# Editing an antibody against protein phosphatase 1 regulatory subunit 29

How does an antibody grip a surface built mostly from beta strands? This site on the fibronectin type-III domain of human protein phosphatase 1 regulatory subunit 29 mixes oily and aromatic side chains with polar and charged ones. A binder has to cover the former without cutting the latter off from water or a bonding partner.

Every structure and binding outcome here is computed, and nothing has been measured.

The target sequence: DASAGPAIKLHHVTFTSATLVVIIPHPYSKMYILVQYNNSYFSDVMTLKNKKEIVTLDKLRAHTEYTFCVTSLRNSRRFNHTCLTFTT

The starting antibody Fv: VH: QVQLVQSGAEVKKPGSSVKVSCKASGYDIELEFLNWVRQAPGQGLEYLGIIHSLFGVINYNEKFKGRVTITADKSTSTAYMELSSLRSEDTAVYYCARTSPGFFTPEGVLDVWGQGTMVTVSS VL: DVVMTQSPLSLPVTLGQPASISCRSSQSLLKRRVGTLLYWFQQRPGQSPRRLIYQASNRDSGVPDRFSGSGSGTDFTLKISRVEAEDVGVYYCMQALQLPYTFGQGTKLEIK

Computed backbone of the complex, before any changes:
């Protein structure tokens, strides 16, 4: 569906890391990332080169719940964001 | 050039509300965190809360929960902070400040500040 | 909440002499992968705060190199190698490890 936002799959989780696969329906978009745990928020932006991107989060705290959110933006048009929660 | 311009000074009576605006230029307000901080006369800085409208994130300092409301209007590139049930101790300069993104490096925390809005609560 | 404690609260300094401001947090500000989430701000009289140092030791663009930040864990220092008249103001440390962000009490730097 062209109206769908990004898809996130949790590929691998260890005590201290996570690998996420992000699938963006529109190539050459920017990907806006938010990572949250406890009362901390961090965000970033990436220019996408592919429809499928692998994001690796390492040096995470063990036994901790994290929420990874992503959205994409193309020519000032944005799509709905998608979030995935996981525990190390 | 990134700039945050706030609304003008206000004088309010106890028990009323105030709504301070913060207009962003040079970037889209929805794409970055916007923080609110206040400073009573002769006092230090006190954090009120944060919004990221793209992701629908809003977080308030528990000290003010129930009295503070933070919103943003992306069509006008303007954020708002409303404080209700005003008391004399709410007399302060209210600031908005940006947190710009950085991949796994929070370099942008409170990197651009508005000029401040003086709110005076007097009977 | 993370408690931030500054000392001294008042710092009279002779022009051209060094100044040192301490900041202590109630818990470690080191976040693995991210770094140390300690920030320094300067507020000149009548102005909004201005960020000087991010992540404990990195100087912002346009900040003179006489300003330096150091420290790790819970103990941090802002140093001015040679104080100038324009440095008069109040200096704040702040933690961004968790919300609500919290500030030290401020250190008022004055020329004596």
């Amino acid at each position: 569906d062209a109206s769908a936002g990004p898809a996130i799959k949790l590929h691998h989780v260890t005590f201290t890391s996570a690998t996420l696969v992000v699938i963006i329906p529109h190539p050459y978009s920017k990907m806006y990332i938010l990572v949250q745990y406890n009362n901390s928020y961090f965000s970033d932006v990436m220019t996408l080169k592919n429809k499928k991107e692998i994001v690796t989060l390492d040096k995470l705290r063990a036994h901790t719940e994290y929420t990874f959110c992503v959205t994409s933006l193309r020519n000032s048009r944005r799509f709905n964001h998608t979030c995935l929660t996981f525990t190390t | 050039q990134v700039q945050l311009v706030q609304s003008g000074a206000e004088v309010k009576k106890p028990g009323s509300s105030v709504k301070v605006s913060c207009k962003a230029s040079g970037y889209d307000i929805e794409l970055e965190f916007l923080n609110w901080v206040r400073q009573a006369p002769g006092q230090g800085l006190e954090y009120l809360g944060i919004i990221h409208s793209l992701f629908g994130v809003i977080n308030y300092n528990e000290k003010f929960k129930g009295r503070v409301t933070i919103t943003a209007d992306k069509s006008t590139s303007t954020a708002y902070m409303e404080l209700s049930s005003l008391r004399s101790e709410d007399t302060a300069v209210y600031y908005c400040a940006r947190t710009s993104p950085g991949f796994f490096t929070p370099e942008g925390v409170l990197d651009v500040w508005g000029q401040g809005t003086m709110v005076t609560v007097s009977s | 909440d993370v408690v931030m404690t500054q000392s001294p609260l008042s710092l009279p300094v002779t022009l051209g002499q060094p100044a040192s401001i301490s900041c202590r947090s109630s818990q470690s500000l080191l976040k693995r992968r991210v770094g140390t989430l300690l920030y320094w701000f300067q507020q000149r009289p009548g102005q909004s705060p201005r960020r000087l140092i991010y992540q404990a030791s990195n100087r912002d663009s346009g900040v003179p190199d006489r300003f330096s930040g150091s420290g790790s864990g819970t103990d941090f220092t802002l140093k001015i190698s040679r104080v100038e008249a324009e440095d008069v103001g109040v200096y704040y440390c702040m933690q961004a490890l968790q919300l609500p962000y919290t500030f030290g009490q401020g250190t008022k730097l004055e020329i004596k």

H: and L: mark the antibody's heavy and light chains, and residues without a prefix belong to the target. Numbering runs sequentially along each chain rather than following an antibody scheme. Each mutant is built on, and compared with, the current lead, initially the starting design.

## H:F55L and L:R33Y

H:Phe55, in CDR-H2, nestles among Tyr32, Ile33, Leu34, Cys69, Val70, Thr71 and His81, while L:Arg33, in CDR-L1, rests against Lys59. What happens when they become leucine and tyrosine?

The mutant is predicted to bind worse and has no reliable pose. Leucine may fill the site less fully than a ring, but either edit could be responsible.

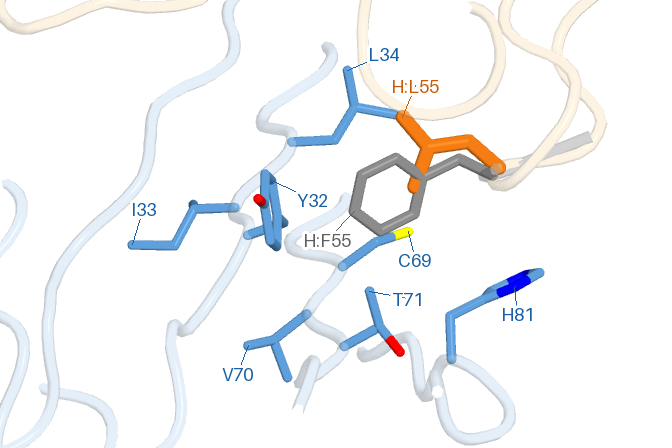
H:F55L overlaid on the lead's pose, with the old side chain gray, the new one orange and target residues, including Tyr32, Leu34 and His81, blue. Throughout, dashed lines are the polar contacts of just the one model drawn; the text counts only contacts that most of the models share.

## H:L31D and H:F55L

H:Leu31, in CDR-H1, lies against Tyr32 and Leu73. How does aspartate fare there, alongside the same leucine in the H:Phe55 site?

This pair scores below the current lead, and its placement is uncertain. A charge beside nonpolar groups is plausibly costly, though its effect cannot be separated from the loss of the ring.

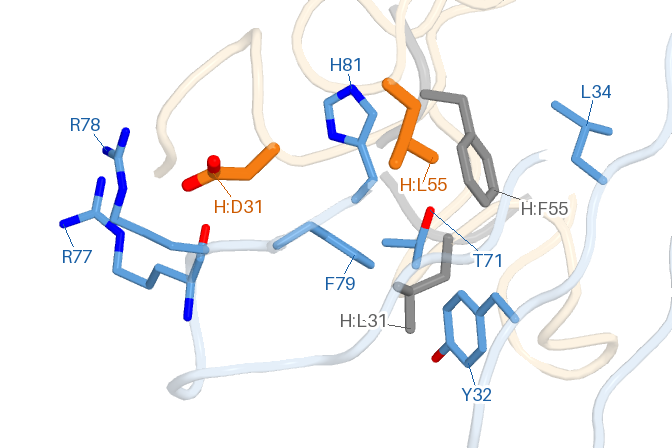
H:L31D and H:F55L with target residues including Tyr32, Leu34 and Arg78.

## H:G102R

In CDR-H3, H:Gly102 forms a backbone-to-backbone hydrogen bond with Ser43. Does arginine suit this position?

Predicted binding is worse, and no dependable complex emerges. Glycine lets backbones approach closely, so a long side chain may get in the way.

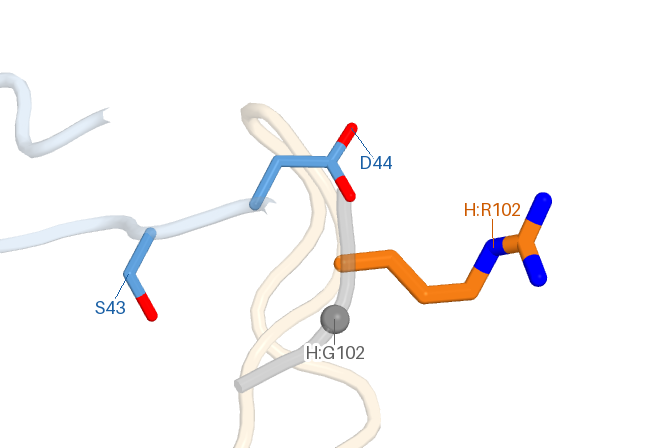
H:G102R beside target Ser43 and Asp44.

## H:F55Y

Tyrosine adds a hydroxyl to the H:Phe55 ring, which sits against Leu34, Val70 and their neighbors. What does one extra oxygen do?

The mutant scores below the current lead. Its contacts are unresolved, but the hydroxyl may lack either room or a hydrogen-bond partner.

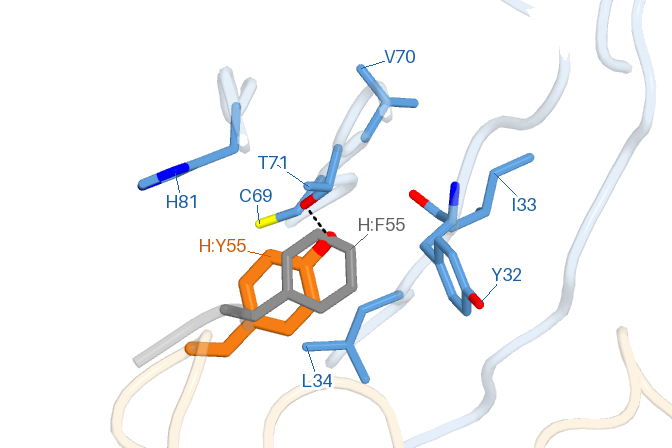
H:F55Y among target residues including Leu34, Val70 and His81.

## H:H52Y

H:His52, also in CDR-H2, makes no consistent contact with the target. What if it becomes tyrosine?

This mutant is predicted to bind far better and becomes the current lead. H:Tyr52 packs against Leu34. Elsewhere, H:Phe33 reaches Ser43, H:Pro101 meets Val45, and L:Tyr101 hydrogen-bonds to Tyr41. The bond from H:Gly102 to Ser43 disappears, as does the packing of H:Val57 with Tyr41 and of L:Leu99 with Asn39. The larger ring probably covers hydrophobic surface that histidine leaves open, helping both chains settle.

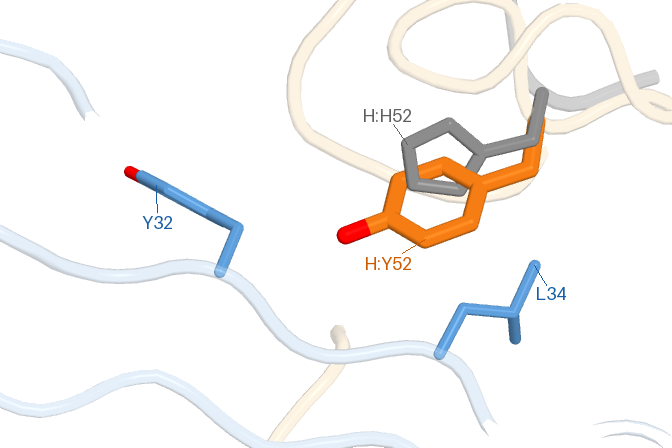
H:H52Y beside target Tyr32 and Leu34.

## H:G102L

H:Gly102 now only grazes Ser43, Asp44 and Val45. How does leucine do here?

It scores far below the current lead, with no trustworthy pose. Together with the arginine result, this suggests that the loop depends on glycine's small size or backbone freedom.

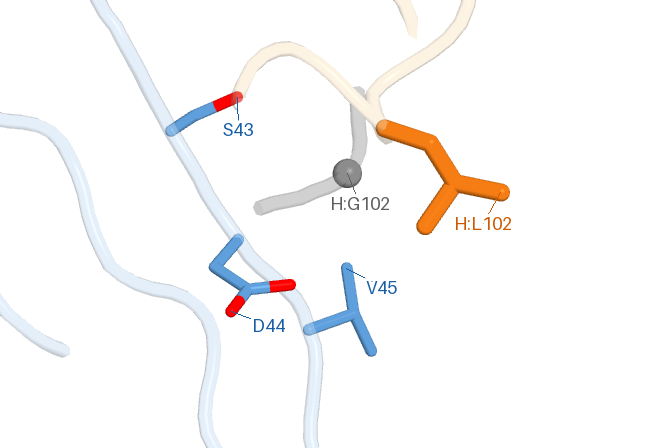
H:G102L near target Ser43, Asp44 and Val45.

## H:F55S

Can a small, polar serine stand in for H:Phe55, whose contacts include Tyr32, Leu34 and His81?

The prediction is for far worse binding, and the antibody's position is unclear. Serine likely leaves most of this nonpolar patch uncovered.

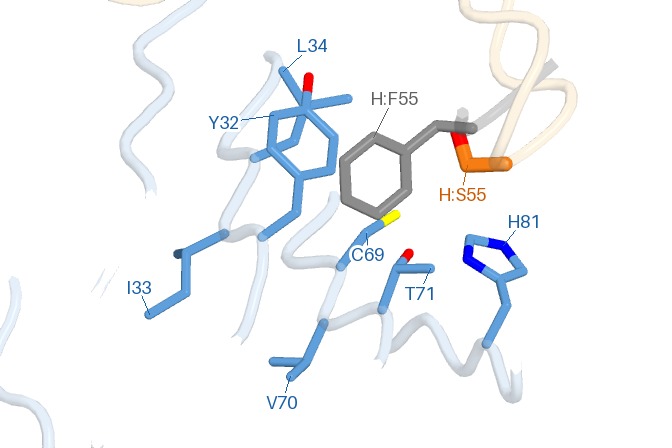
H:F55S with target residues including Tyr32, Leu34 and His81.

## H:F55V

Valine is hydrophobic and branched. How does it handle the surface around Leu34 and Val70 that H:Phe55 covers?

The mutant lands far below the current lead and cannot be placed reliably. Oiliness alone seems insufficient without the ring's reach and flat face.

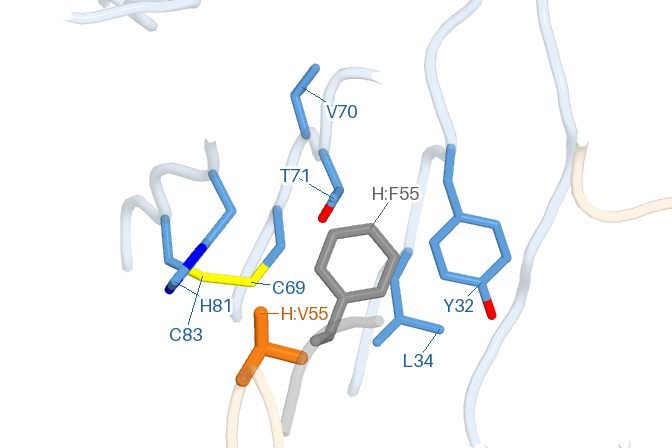
H:F55V with target residues including Leu34, Cys69 and Val70.

## L:T36S and L:L99N

L:Thr36, in CDR-L1, has no lasting target contact. L:Leu99, in CDR-L3, leans on Tyr41 and pairs its backbone with that of Asn39. What follows when they become serine and asparagine?

Binding is predicted to be far worse, with no settled pose. An amide may be a poor substitute for leucine against the Tyr41 ring, though the serine could also disturb its own loop.

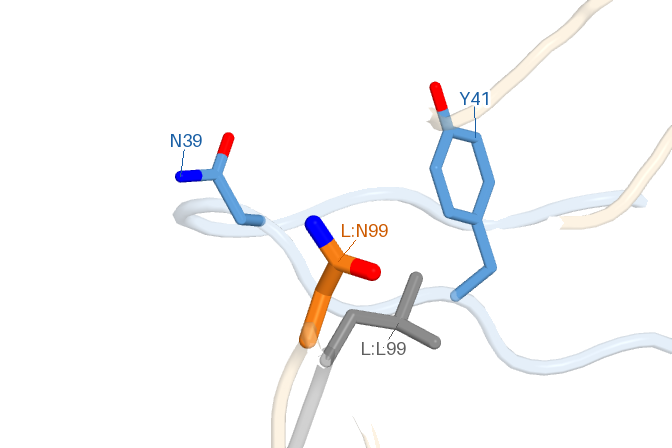
L:L99N beside target Asn39 and Tyr41.

## L:Y101R

L:Tyr101, in CDR-L3, hydrogen-bonds to Tyr41. Can arginine, another hydrogen-bond donor, take that role?

Arginine scores far below tyrosine, leaving the complex poorly defined. A flexible, charged chain probably cannot reproduce the way a rigid ring positions its hydroxyl.

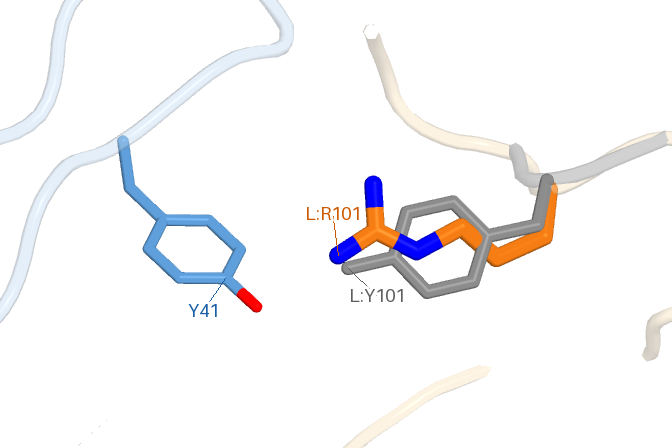
L:Y101R overlaid on the lead's pose, beside target Tyr41.

## H:D28K and H:F103W

In the current lead, H:Asp28 of CDR-H1 forms a salt bridge with Arg78, and the backbone of H:Phe103 in CDR-H3 hydrogen-bonds to Asp44. What do a charge reversal and a larger ring bring?

Together they are predicted to bind worse. H:Lys28 has no stable target partner. H:Trp103 touches Val35, Phe42, Asp44 and Leu57, and both it and H:Gly102 bond to the Ser43 backbone. H:Val57 regains Tyr41, but H:Phe33 loses Ser43, L:Gln98 loses Asn39, and L:Tyr101 loses its bond to Tyr41. These losses and the broken salt bridge may outweigh the new packing.

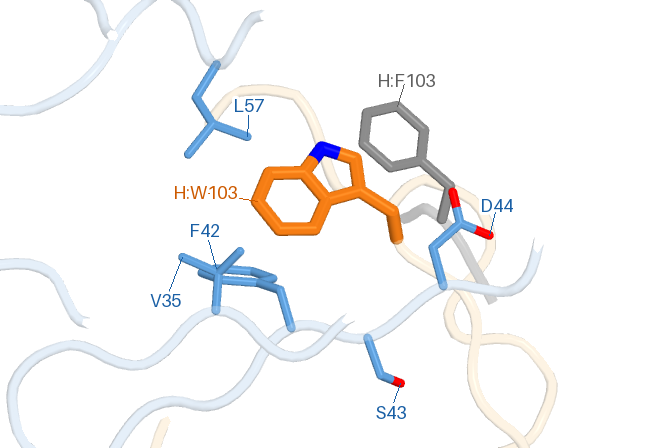
H:F103W among target Val35, Phe42, Ser43, Asp44 and Leu57.

## L:Q98N and L:L99D

In CDR-L3, L:Gln98 touches Asn39, while L:Leu99 bonds to the Asn39 backbone and lies against Tyr41. How do asparagine and aspartate compare?

The mutant scores far below the current lead and yields no credible pose. Putting a charge against Tyr41 is a likely cost, and the shorter side chain at L:98 may add to it.

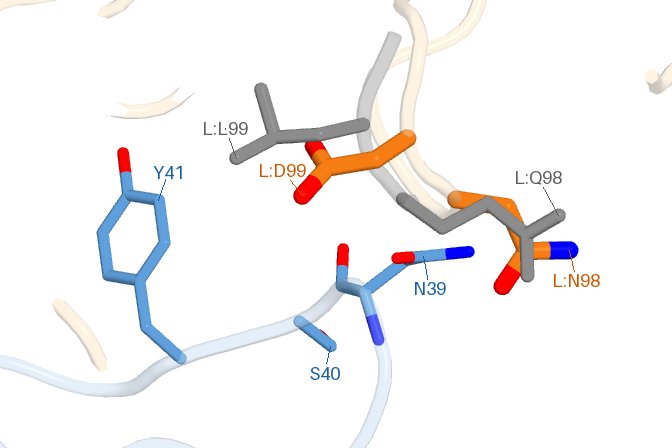
L:Q98N and L:L99D overlaid on the lead's pose, with target Asn39, Ser40 and Tyr41.

## H:P101L

H:Pro101, in CDR-H3, sits against Val45. What changes with a longer, more flexible leucine?

The mutant is predicted to bind worse. H:Leu101 merely brushes Ser43. H:Phe103 gains contact with Phe42 but loses its backbone bond to Asp44, while L:Arg32 picks up a hydrogen bond to the Leu60 backbone. Leucine's bulk may nudge CDR-H3 out of line with the target strand.

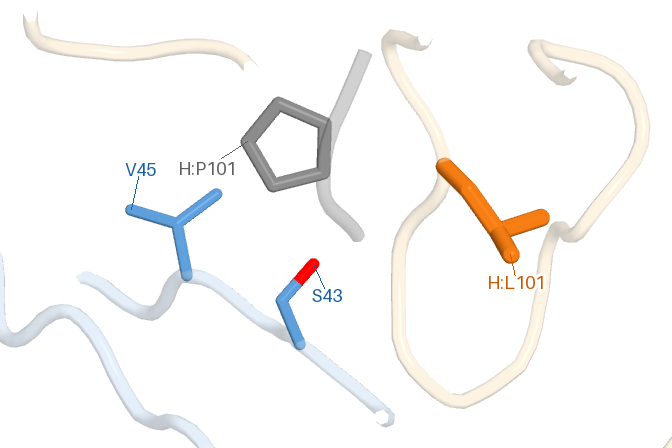
H:P101L near target Ser43 and Val45.

## H:P101A and H:F103G

What if H:Pro101, against Val45, shrinks to alanine while H:Phe103, backbone-bonded to Asp44, becomes glycine?

The pair scores above the current lead, and both edits carry forward. The H:Ala101 backbone hydrogen-bonds to Ser43 and to the Asp44 backbone, while H:Gly103 keeps the bond to Asp44. Smaller residues may let the loop lie closer to the strand, although neither edit can be credited alone.

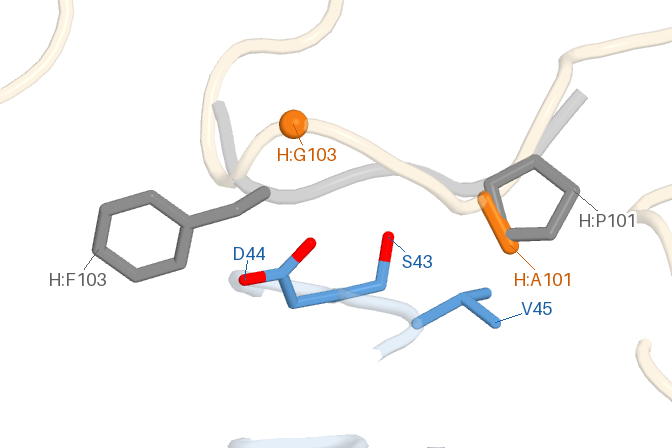
H:P101A and H:F103G alongside target Ser43, Asp44 and Val45.

## H:L31W and H:L54N

H:Leu31 contacts Tyr32 and Leu73, and H:Leu54, in CDR-H2, contacts Tyr32 and Thr71. Do tryptophan and asparagine suit these spots?

Predicted binding is far worse, and the new contacts cannot be read with confidence. Tryptophan may crowd its neighbors, asparagine may give up hydrophobic packing, or both.

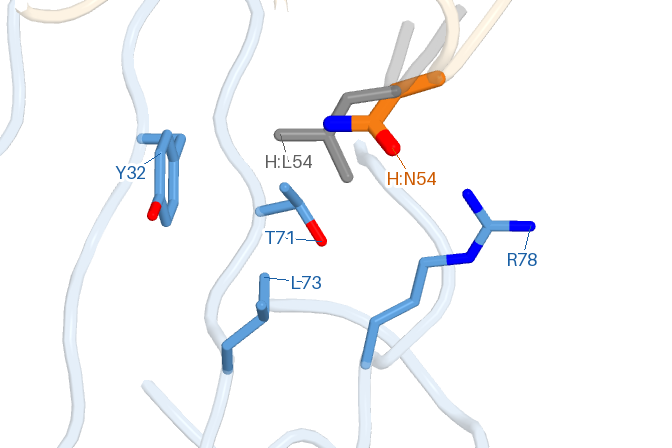
H:L54N overlaid on the lead's pose, with target Tyr32, Thr71, Leu73 and Arg78.

## L:K31N

L:Lys31, in CDR-L1, hydrogen-bonds to Ser40 and the Tyr41 backbone. How does a shorter, neutral asparagine perform?

It scores above lysine, making this mutant the current lead. L:Asn31 hydrogen-bonds to Tyr37 instead, and H:Ile50 now meets Tyr41. An amide plausibly supplies a polar contact without the cost of partly burying a charge.

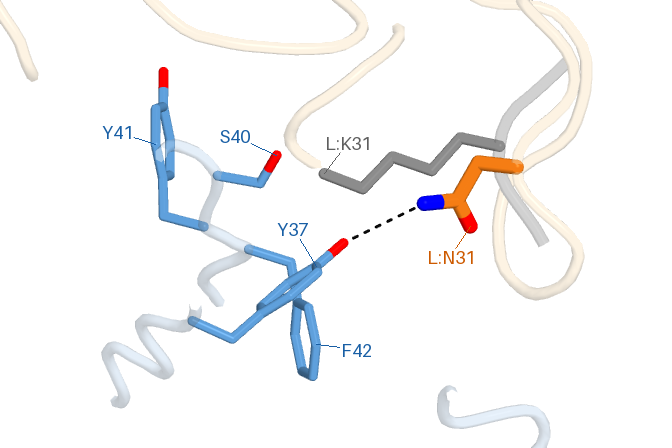
L:K31N with target Tyr37, Ser40, Tyr41 and Phe42.

## H:L54H and H:T105Q

H:Leu54 now touches Tyr32, Thr71 and Arg78. H:Thr105, in CDR-H3, hydrogen-bonds to both the backbone and the side chain of Ser43. What do histidine and glutamine do in their places?

The mutant is predicted to bind far worse, without a reliable pose. Histidine may be too polar for leucine's patch and glutamine too long for threonine's paired bonds, but their effects are not separated.

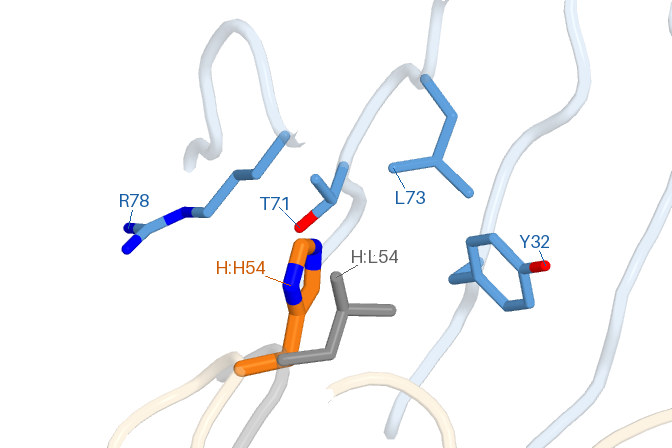
H:L54H beside target Tyr32, Thr71, Leu73 and Arg78.

## H:F55H

Histidine offers a different aromatic ring where H:Phe55 meets Leu34, Cys69, Val70 and their neighbors. Is it a match for the site?

The result falls far below the current lead, and the binding geometry is uncertain. The smaller, more polar ring likely fits poorly. Across the variants tried here, both shape and nonpolar character appear to matter.

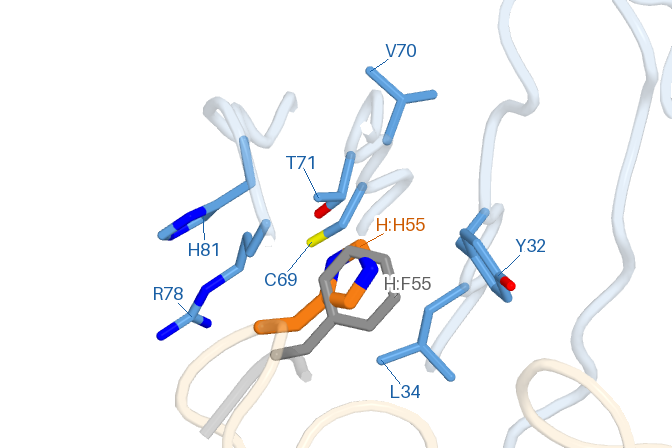
H:F55H among target residues including Leu34, Cys69, Val70 and His81.

## The resulting design

The best design overall carries H:H52Y, H:P101A, H:F103G and L:K31N, and is predicted to bind far better than the start.

Its sequence: VH: QVQLVQSGAEVKKPGSSVKVSCKASGYDIELEFLNWVRQAPGQGLEYLGIIYSLFGVINYNEKFKGRVTITADKSTSTAYMELSSLRSEDTAVYYCARTSAGGFTPEGVLDVWGQGTMVTVSS VL: DVVMTQSPLSLPVTLGQPASISCRSSQSLLNRRVGTLLYWFQQRPGQSPRRLIYQASNRDSGVPDRFSGSGSGTDFTLKISRVEAEDVGVYYCMQALQLPYTFGQGTKLEIK

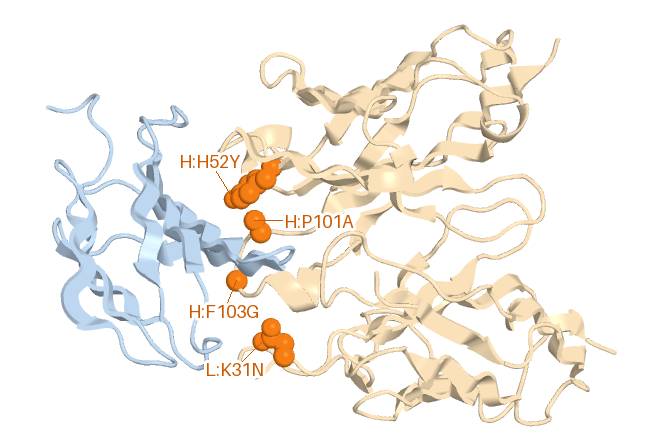
The whole final complex, with the target pale blue, the antibody pale orange and the side chains that differ from the start as orange spheres.

## What this target wants

Around Tyr32, Leu34 and Thr71, the predictions favor aromatic and hydrophobic packing. Phenylalanine at H:55 outperforms each single replacement tried, and tyrosine at H:52 gives the largest predicted gain. Leucines at H:31 and H:54 complete the patch, though their support comes from paired edits.

Along Ser43 and Asp44, they favor a compact CDR-H3 that makes hydrogen bonds: glycine at H:102, alanine at H:101 together with glycine at H:103, and probably threonine at H:105.

From Tyr37 to Tyr41, they favor a neutral amide at L:31, tyrosine at L:101 and, again judging from paired edits, leucine at L:99.

The edits to avoid, by these predictions, add bulk at H:101 or H:102, alter the H:Phe55 ring, or put polar or charged groups where leucines and aromatic rings meet the target.